The target is an RGS domain-containing protein from Daphnia.

Target sequence: MADPDLKSIPKKTLKKVIQECNLSALLSSDEGQAFFKSYLSHHPEHSKYWDFYNSVSEIILNSDNQEQQLDSIKECFEKHISIGADSEDRVDACIQNRADVDNLSKAINEKDCENLQKILSEKQQSAFEYLNQEAFLPLLPEFKGCTSKKTSCDLS

Starting nanobody (both chains are numbered sequentially): QVQLVESGGGSVQPGESLRLSCQASGRISTIERMAWYRQAPGKQRELVARILKDGKIGYGDSAWGRFTISRDNTRNTVYLQMTSLNVEDTAVYYCNGIINLRPYGARLEFYWGRGTQVTVSS

All structures and binding effects described here are computed predictions, not measurements.

## Step 1: N100R

Set against the starting design, N100R is predicted to bind better. Asn100, in the binder's CDR3 loop, has no steady contact, while the longer arginine just reaches the target's Tyr53, Ser57 and Gln124. Elsewhere, binder Arg45 gains a salt bridge to target Glu114, and binder Gly105 loses its backbone hydrogen bond to Tyr53. The benefit may be partly indirect. Arg100 is carried forward.

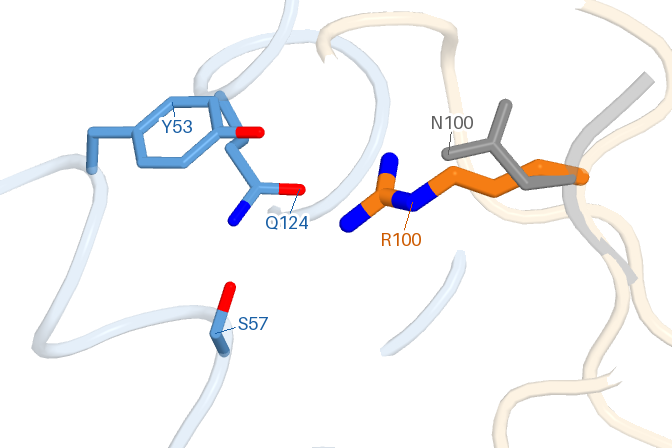
N100R beside target Tyr53, Ser57 and Gln124, with the old side chain gray, the new one orange and target residues blue. Each close-up shows one of several predicted models, with close polar atoms joined by dashes; the text goes by what most predictions agree on, which may be fewer bonds.

## Step 2: E32R+Y104L+R107L

The E32R+Y104L+R107L variant loses predicted affinity. In CDR1, position 32 rests on target Leu61 either way. In CDR3, Tyr104 lies against target Leu27 and hydrogen-bonds through its backbone to Ser24, whereas leucine only skims the surface. Leu107 keeps target Glu122 and Gln125 but lets go of Ser121. Losing the aromatic ring may matter, though no swap can be singled out. None is kept.

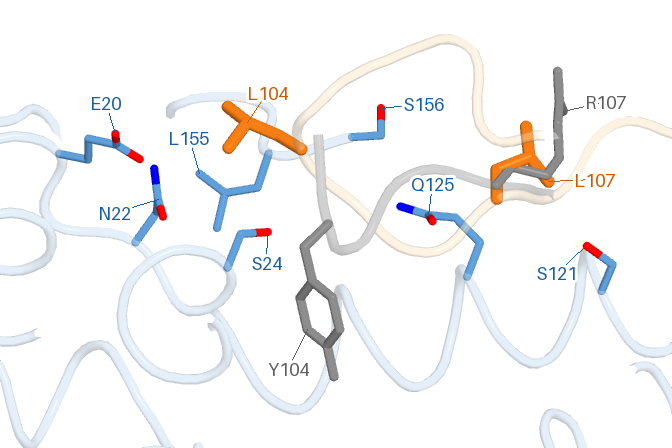
Y104L and R107L near target Asn22, Ser24, Ser121 and Gln125, with the old binder laid onto the new pose.

## Step 3: Y104W

With Y104W, engagement with the target likely intensifies. Tryptophan retains tyrosine's contacts, spreads across target Gln33, Trp50, Tyr53 and Phe128, and hydrogen-bonds to the backbone of Leu27. Its larger ring system probably covers this aromatic-rich patch more fully. This becomes the running best.

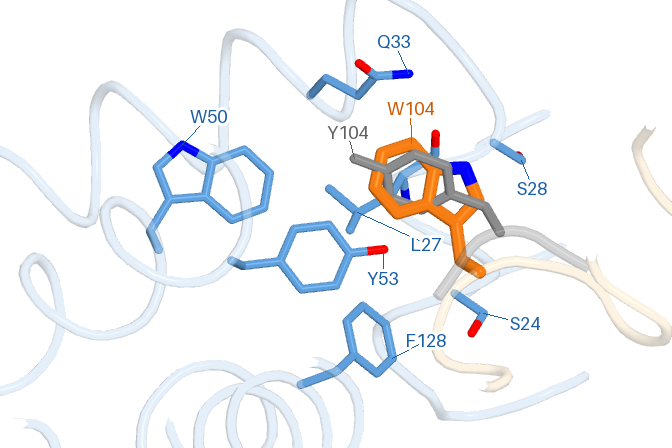
Y104W among target Ser24, Leu27, Gln33, Trp50, Tyr53 and Phe128.

## Step 4: L52H

Try L52H, and modelled binding drops sharply. Leu52, in CDR2, sits against target Leu61. Histidine keeps that contact, hydrogen-bonds to the Leu61 backbone and reaches Asn62, while binder Trp104 slips off target Ser24. A polar ring may be a poor partner for leucine, but the contacts hardly explain so large a fall. Leu52 stays.

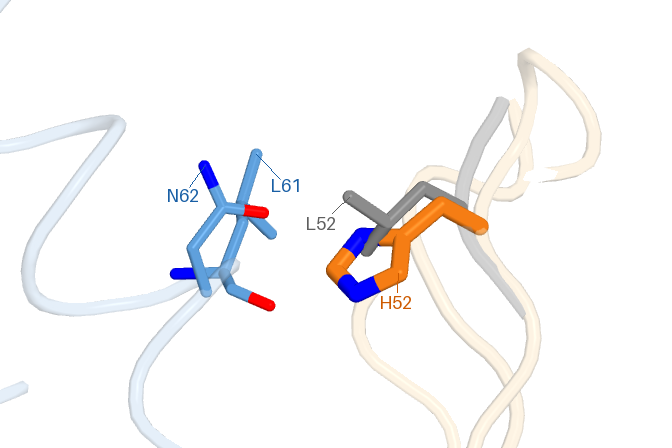
L52H next to target Leu61 and Asn62.

## Step 5: R33F+G105I+L108S

R33F+G105I+L108S sends predicted binding far below the running best. Beforehand, CDR1's Arg33 leans on target Leu61, Gly105 grazes the surface, and CDR3's Leu108 meets target Ile60 while its backbone bonds to Ser121. The variant cannot be placed reliably on the target, so its contacts are unknown. Lost hydrophobic contact or a stiffer loop could contribute. All three swaps are dropped.

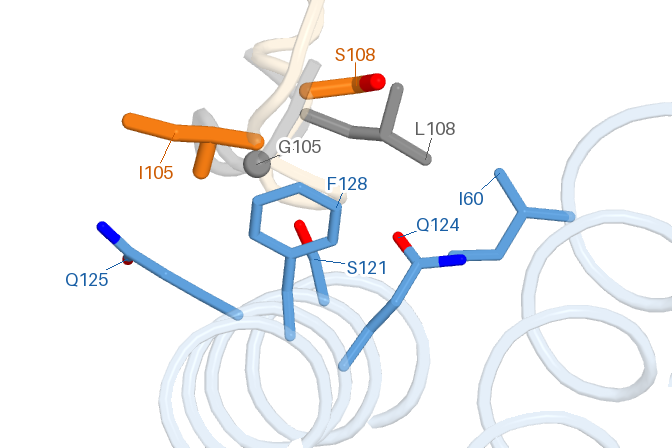
L108S and G105I near target Ile60, Ser121, Gln125 and Phe128, with the variant laid onto the earlier design's pose.

## Step 6: R107Y

Benchmarked against the running best, R107Y ranks far lower for predicted binding. Arg107 runs along target Ser121, Glu122 and Gln125, forming a salt bridge with Glu122. Tyrosine holds only Gln125, suggesting that a rigid, neutral ring cannot follow this polar stretch as arginine does. Arg107 stays.

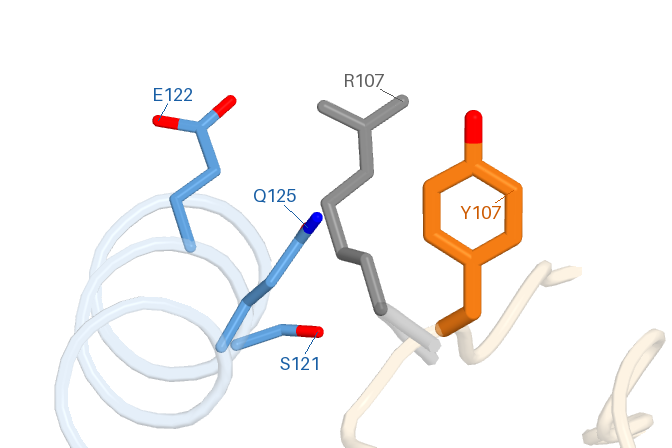
R107Y beside target Ser121, Glu122 and Gln125.

## Step 7: A106G

Compared with the running best, A106G is predicted to bind better. Ala106 has no steady contact, and glycine merely brushes target Gln125. The gains lie nearby: binder Arg100 hydrogen-bonds to target Gln124, the Trp104 backbone bonds to Tyr53, and Leu108 settles against Ser121. Although contacts with target Ser24 and Glu122 loosen, glycine probably lets CDR3 seat more comfortably. The swap is carried forward.

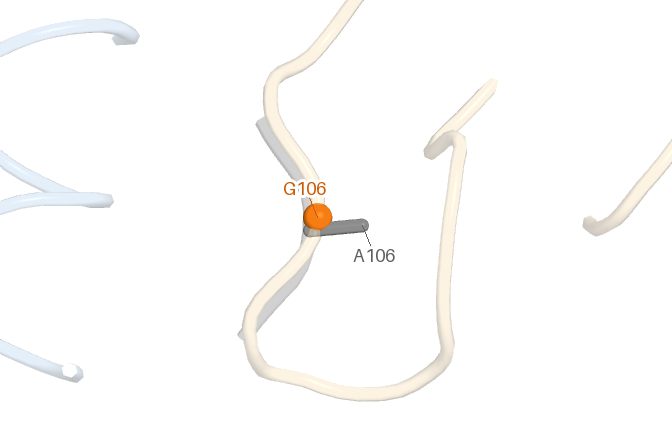
A106G, with no target residue close enough to be drawn.

## Step 8: W104G

The W104G variant loses a great deal of predicted affinity. Tryptophan covers target Leu27, Gln33, Trp50, Tyr53 and Phe128, a patch that glycine scarcely reaches. Binder Arg100 also loses its hydrogen bond to target Gln124. The likely cost is leaving the patch bare with nothing to compensate, and Trp104 stays.

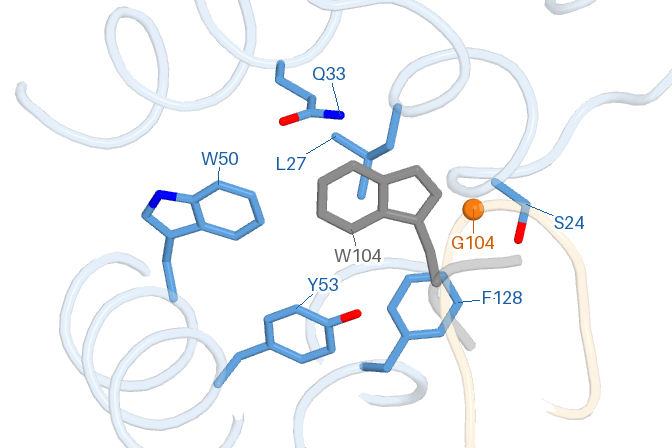
W104G facing target Leu27, Gln33, Trp50, Tyr53 and Phe128.

## Step 9: F110I

With F110I, engagement likely fades badly. Phe110, late in CDR3, spans target Ile60, Gln117 and Lys118, and isoleucine misses Lys118. Binder Glu32 and Leu52 also come away from target Leu61, despite gains elsewhere. The broad ring may help set the angle at which the nanobody sits. Phe110 is retained.

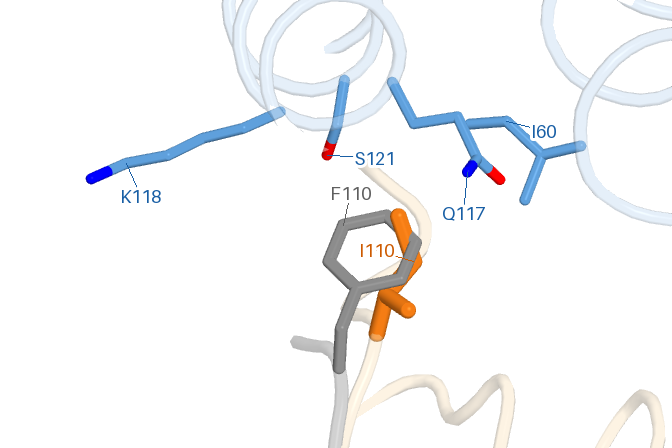
F110I near target Ile60, Gln117, Lys118 and Ser121.

## Step 10: K56S+R102Y+W104G

Try K56S+R102Y+W104G, and modelled binding rises. Position 56, in CDR2, has no steady contact before or after. In CDR3, Arg102 only grazes target Gln125, whereas Tyr102 hydrogen-bonds to it and lies against Ser24 and Phe128. Gly104 gives up tryptophan's broad contact but bonds through its backbone to Ser24. Binder Arg100 trades target Gln124 for hydrogen bonds to Tyr53 and Ser57, and the Gly106 backbone bonds to Tyr53.

W104G alone is heavily penalized in step 8, so context matters. Plausibly Tyr102 takes over the aromatic role while glycine lets the loop draw close, though no variant isolates R102Y or K56S. All three swaps enter the running best.

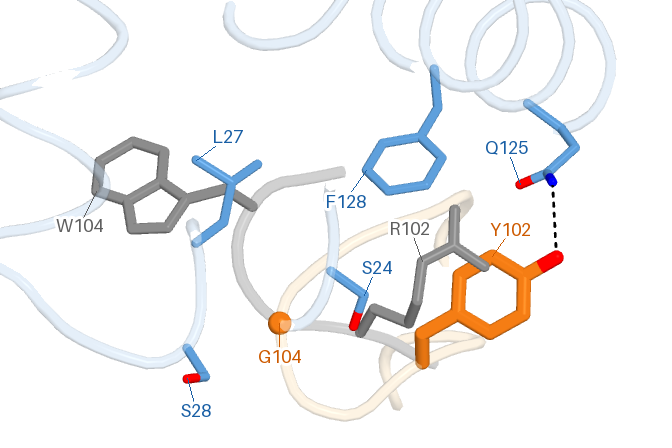
W104G and R102Y near target Ser24, Leu27, Gln125 and Phe128, with the old binder laid onto the new pose.

## Step 11: G104S

G104S puts predicted binding well below the running best. Serine loses glycine's backbone hydrogen bond to target Ser24, binder Tyr102 leaves that residue too, and Leu108 loses target Ser57 and Gln124. With Tyr102 in place, the loop may need a shape that glycine adopts most easily. Gly104 stays.

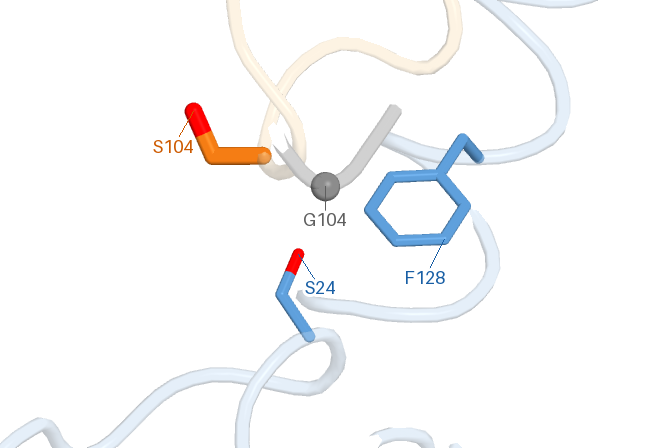
G104S near target Ser24 and Phe128, with the old binder laid onto the new pose.

## Step 12: R33N

Against the running best, R33N ranks lower for predicted binding. Arg33 lies along target Leu61 and forms a salt bridge with Asp64, in the loop just past that helix. Short, neutral asparagine hardly reaches Leu61, and binder Arg50 loses its own bridge to Asp64. Length and charge both seem useful here, and Arg33 is kept.

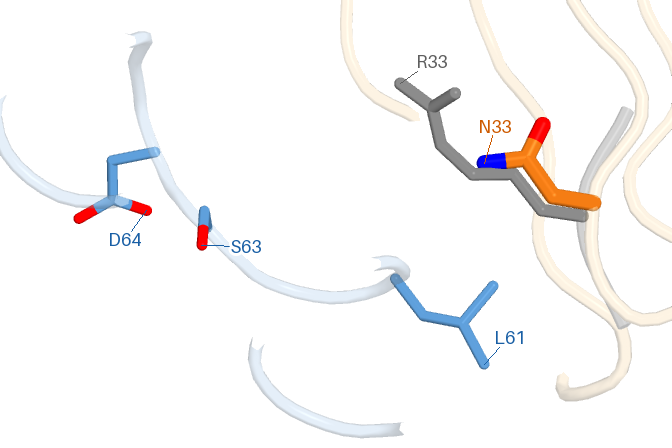
R33N beside target Leu61, Ser63 and Asp64.

## Step 13: G106I

G106I is predicted to bind far worse than the running best. Isoleucine presses against target Tyr53, Gln125 and Phe128 in place of glycine's backbone bond to Tyr53. Meanwhile, binder Arg100 loses its bond to Tyr53, and Tyr102 its hold on Ser24 and Gln125. As with alanine earlier, a side chain here seems to hinder the neighbors' fit. Gly106 stays.

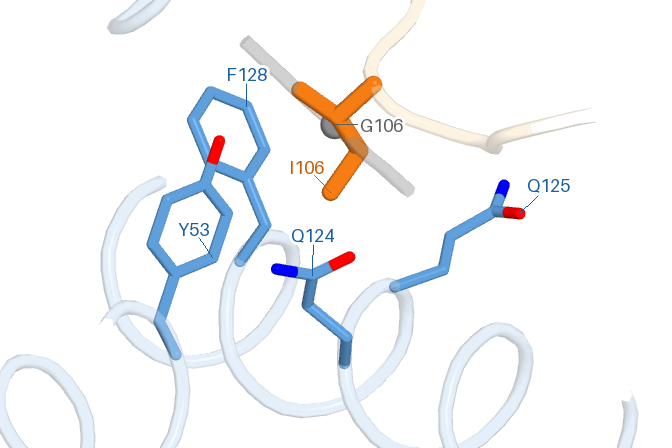
G106I among target Tyr53, Gln124, Gln125 and Phe128.

## Step 14: R33K+G105N+L108M

The R33K+G105N+L108M variant suffers a large loss of predicted affinity. Lys33 hydrogen-bonds to the backbone of target Ile60 but lacks the Asp64 salt bridge. Asn105, like glycine, makes only glancing contact. Met108 keeps target Ile60, Leu61 and Ser121 but loses Ser57 and Gln124, and binder Arg100's bonds to Tyr53 and Ser57 disappear. The blame cannot be divided, and nothing is kept.

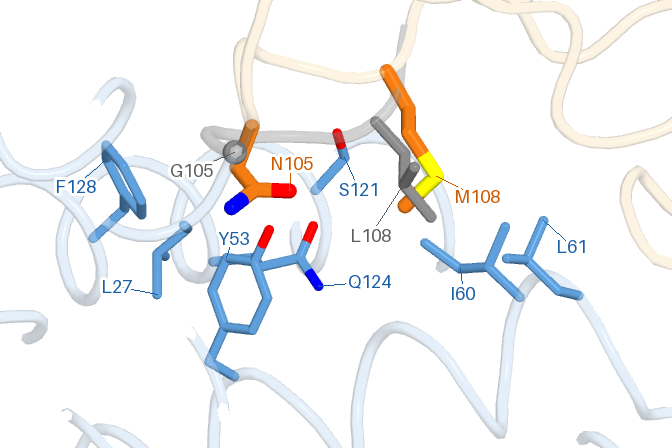
L108M and G105N near target Tyr53, Ile60, Leu61, Ser121, Gln124 and Phe128.

## Step 15: P103Q

With P103Q, engagement likely remains about steady. CDR3's Pro103 only brushes target Ser24, and glutamine adds just a faint touch on Lys16, while binder Phe110 picks up Lys118. This position appears peripheral. The running best keeps proline.

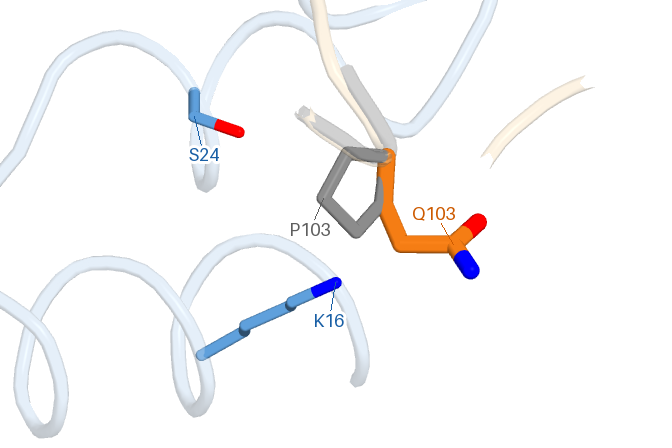
P103Q near target Lys16 and Ser24.

## Step 16: R107Y

Try R107Y in the reshaped loop, and modelled binding drops steeply. Arg107 now lies along target Ser121 and Gln125, with a backbone bond to the latter. Tyrosine merely rests on Gln125, and binder Tyr102 and Gly104 lose their hydrogen bonds. With no Glu122 salt bridge to lose this time, arginine's slender shape probably matters beyond its charge. Arg107 remains.

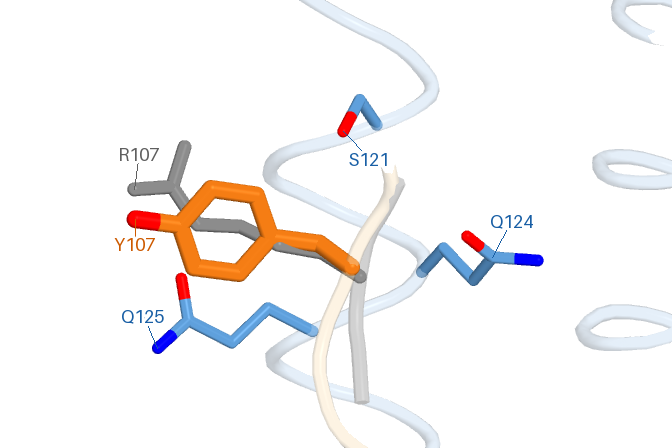
R107Y beside target Ser121, Gln124 and Gln125.

## Step 17: I98W

I98W takes predicted binding far below the running best. Ile98, early in CDR3, sits against target Ile60 and Leu61. Tryptophan keeps both and adds Gln117 and Ser121, but binder Tyr102 loses Ser24, Gln125 and Phe128. The extra bulk may lever the loop away from the target. Ile98 stays.

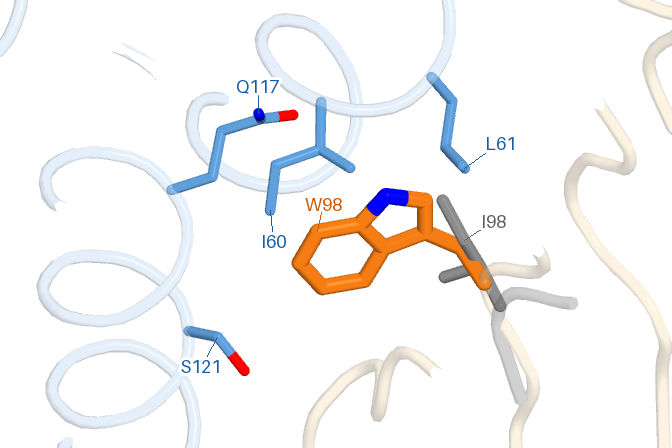
I98W among target Ile60, Leu61, Gln117 and Ser121.

## Step 18: E32M+G105D+G106V

Measured against the running best in the predictions, E32M+G105D+G106V ranks far lower for binding. Met32 meets target Leu61 as glutamate does, and Asp105 only skims Gln125. Val106 sits against target Tyr53, Gln125 and Phe128, moving its backbone bond from Tyr53 to Gln125, while binder Arg100 and Tyr102 lose contacts. This echoes G106I, although the other swaps may contribute. None is kept.

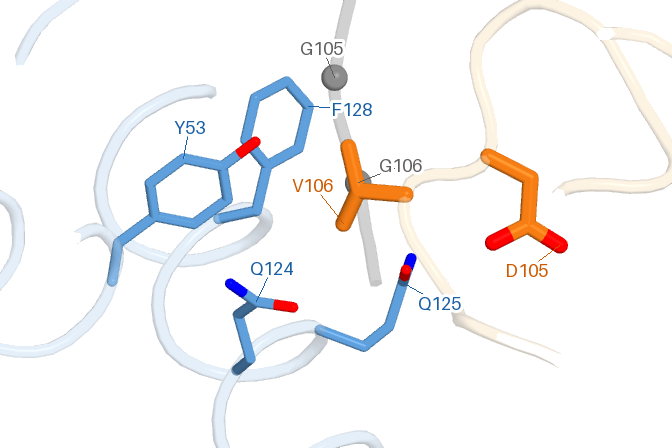
G106V and G105D near target Tyr53, Gln124, Gln125 and Phe128.

## What this target wants

The overall best comes from step 10 and differs from the start by K56S+N100R+R102Y+Y104G+A106G. It is predicted to bind far better than the starting design, with a confidently modelled interface.

Final sequence: QVQLVESGGGSVQPGESLRLSCQASGRISTIERMAWYRQAPGKQRELVARILKDGSIGYGDSAWGRFTISRDNTRNTVYLQMTSLNVEDTAVYYCNGIIRLYPGGGRLEFYWGRGTQVTVSS

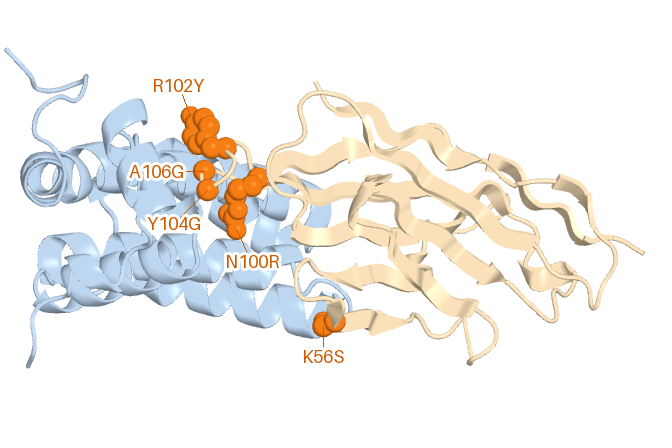
The final complex, with the target pale blue, the binder pale orange and side chains that differ from the start as orange spheres.

The predictions favor hydrophobic side chains around the target's Ile60 and Leu61: binder Ile98, Leu108 and Phe110, with Leu52 retained nearby. At the adjoining loop, they favor binder Arg33 and Arg50 pairing with target Asp64. Along the helices, binder Arg100 offers hydrogen bonds to target Tyr53 and Ser57, while Arg107 follows Ser121 and Gln125.

Near target Phe128, the predictions favor an aromatic ring, either from binder Trp104 or, in the best design, from Tyr102 accompanied by Gly104. Glycines at 104 and 106 then seem to let the backbone hydrogen-bond to target Ser24 and Tyr53. Binder position 103 looks more tolerant.

The predictions argue against a side chain at binder position 106, serine at 104 alongside Tyr102, or removing Trp104 with no replacement ring. They also disfavor tyrosine at 107, histidine at 52, asparagine at 33, a smaller residue at 110 and extra bulk at 98. Added local contact repeatedly fails to help when the rest of CDR3 loses its fit.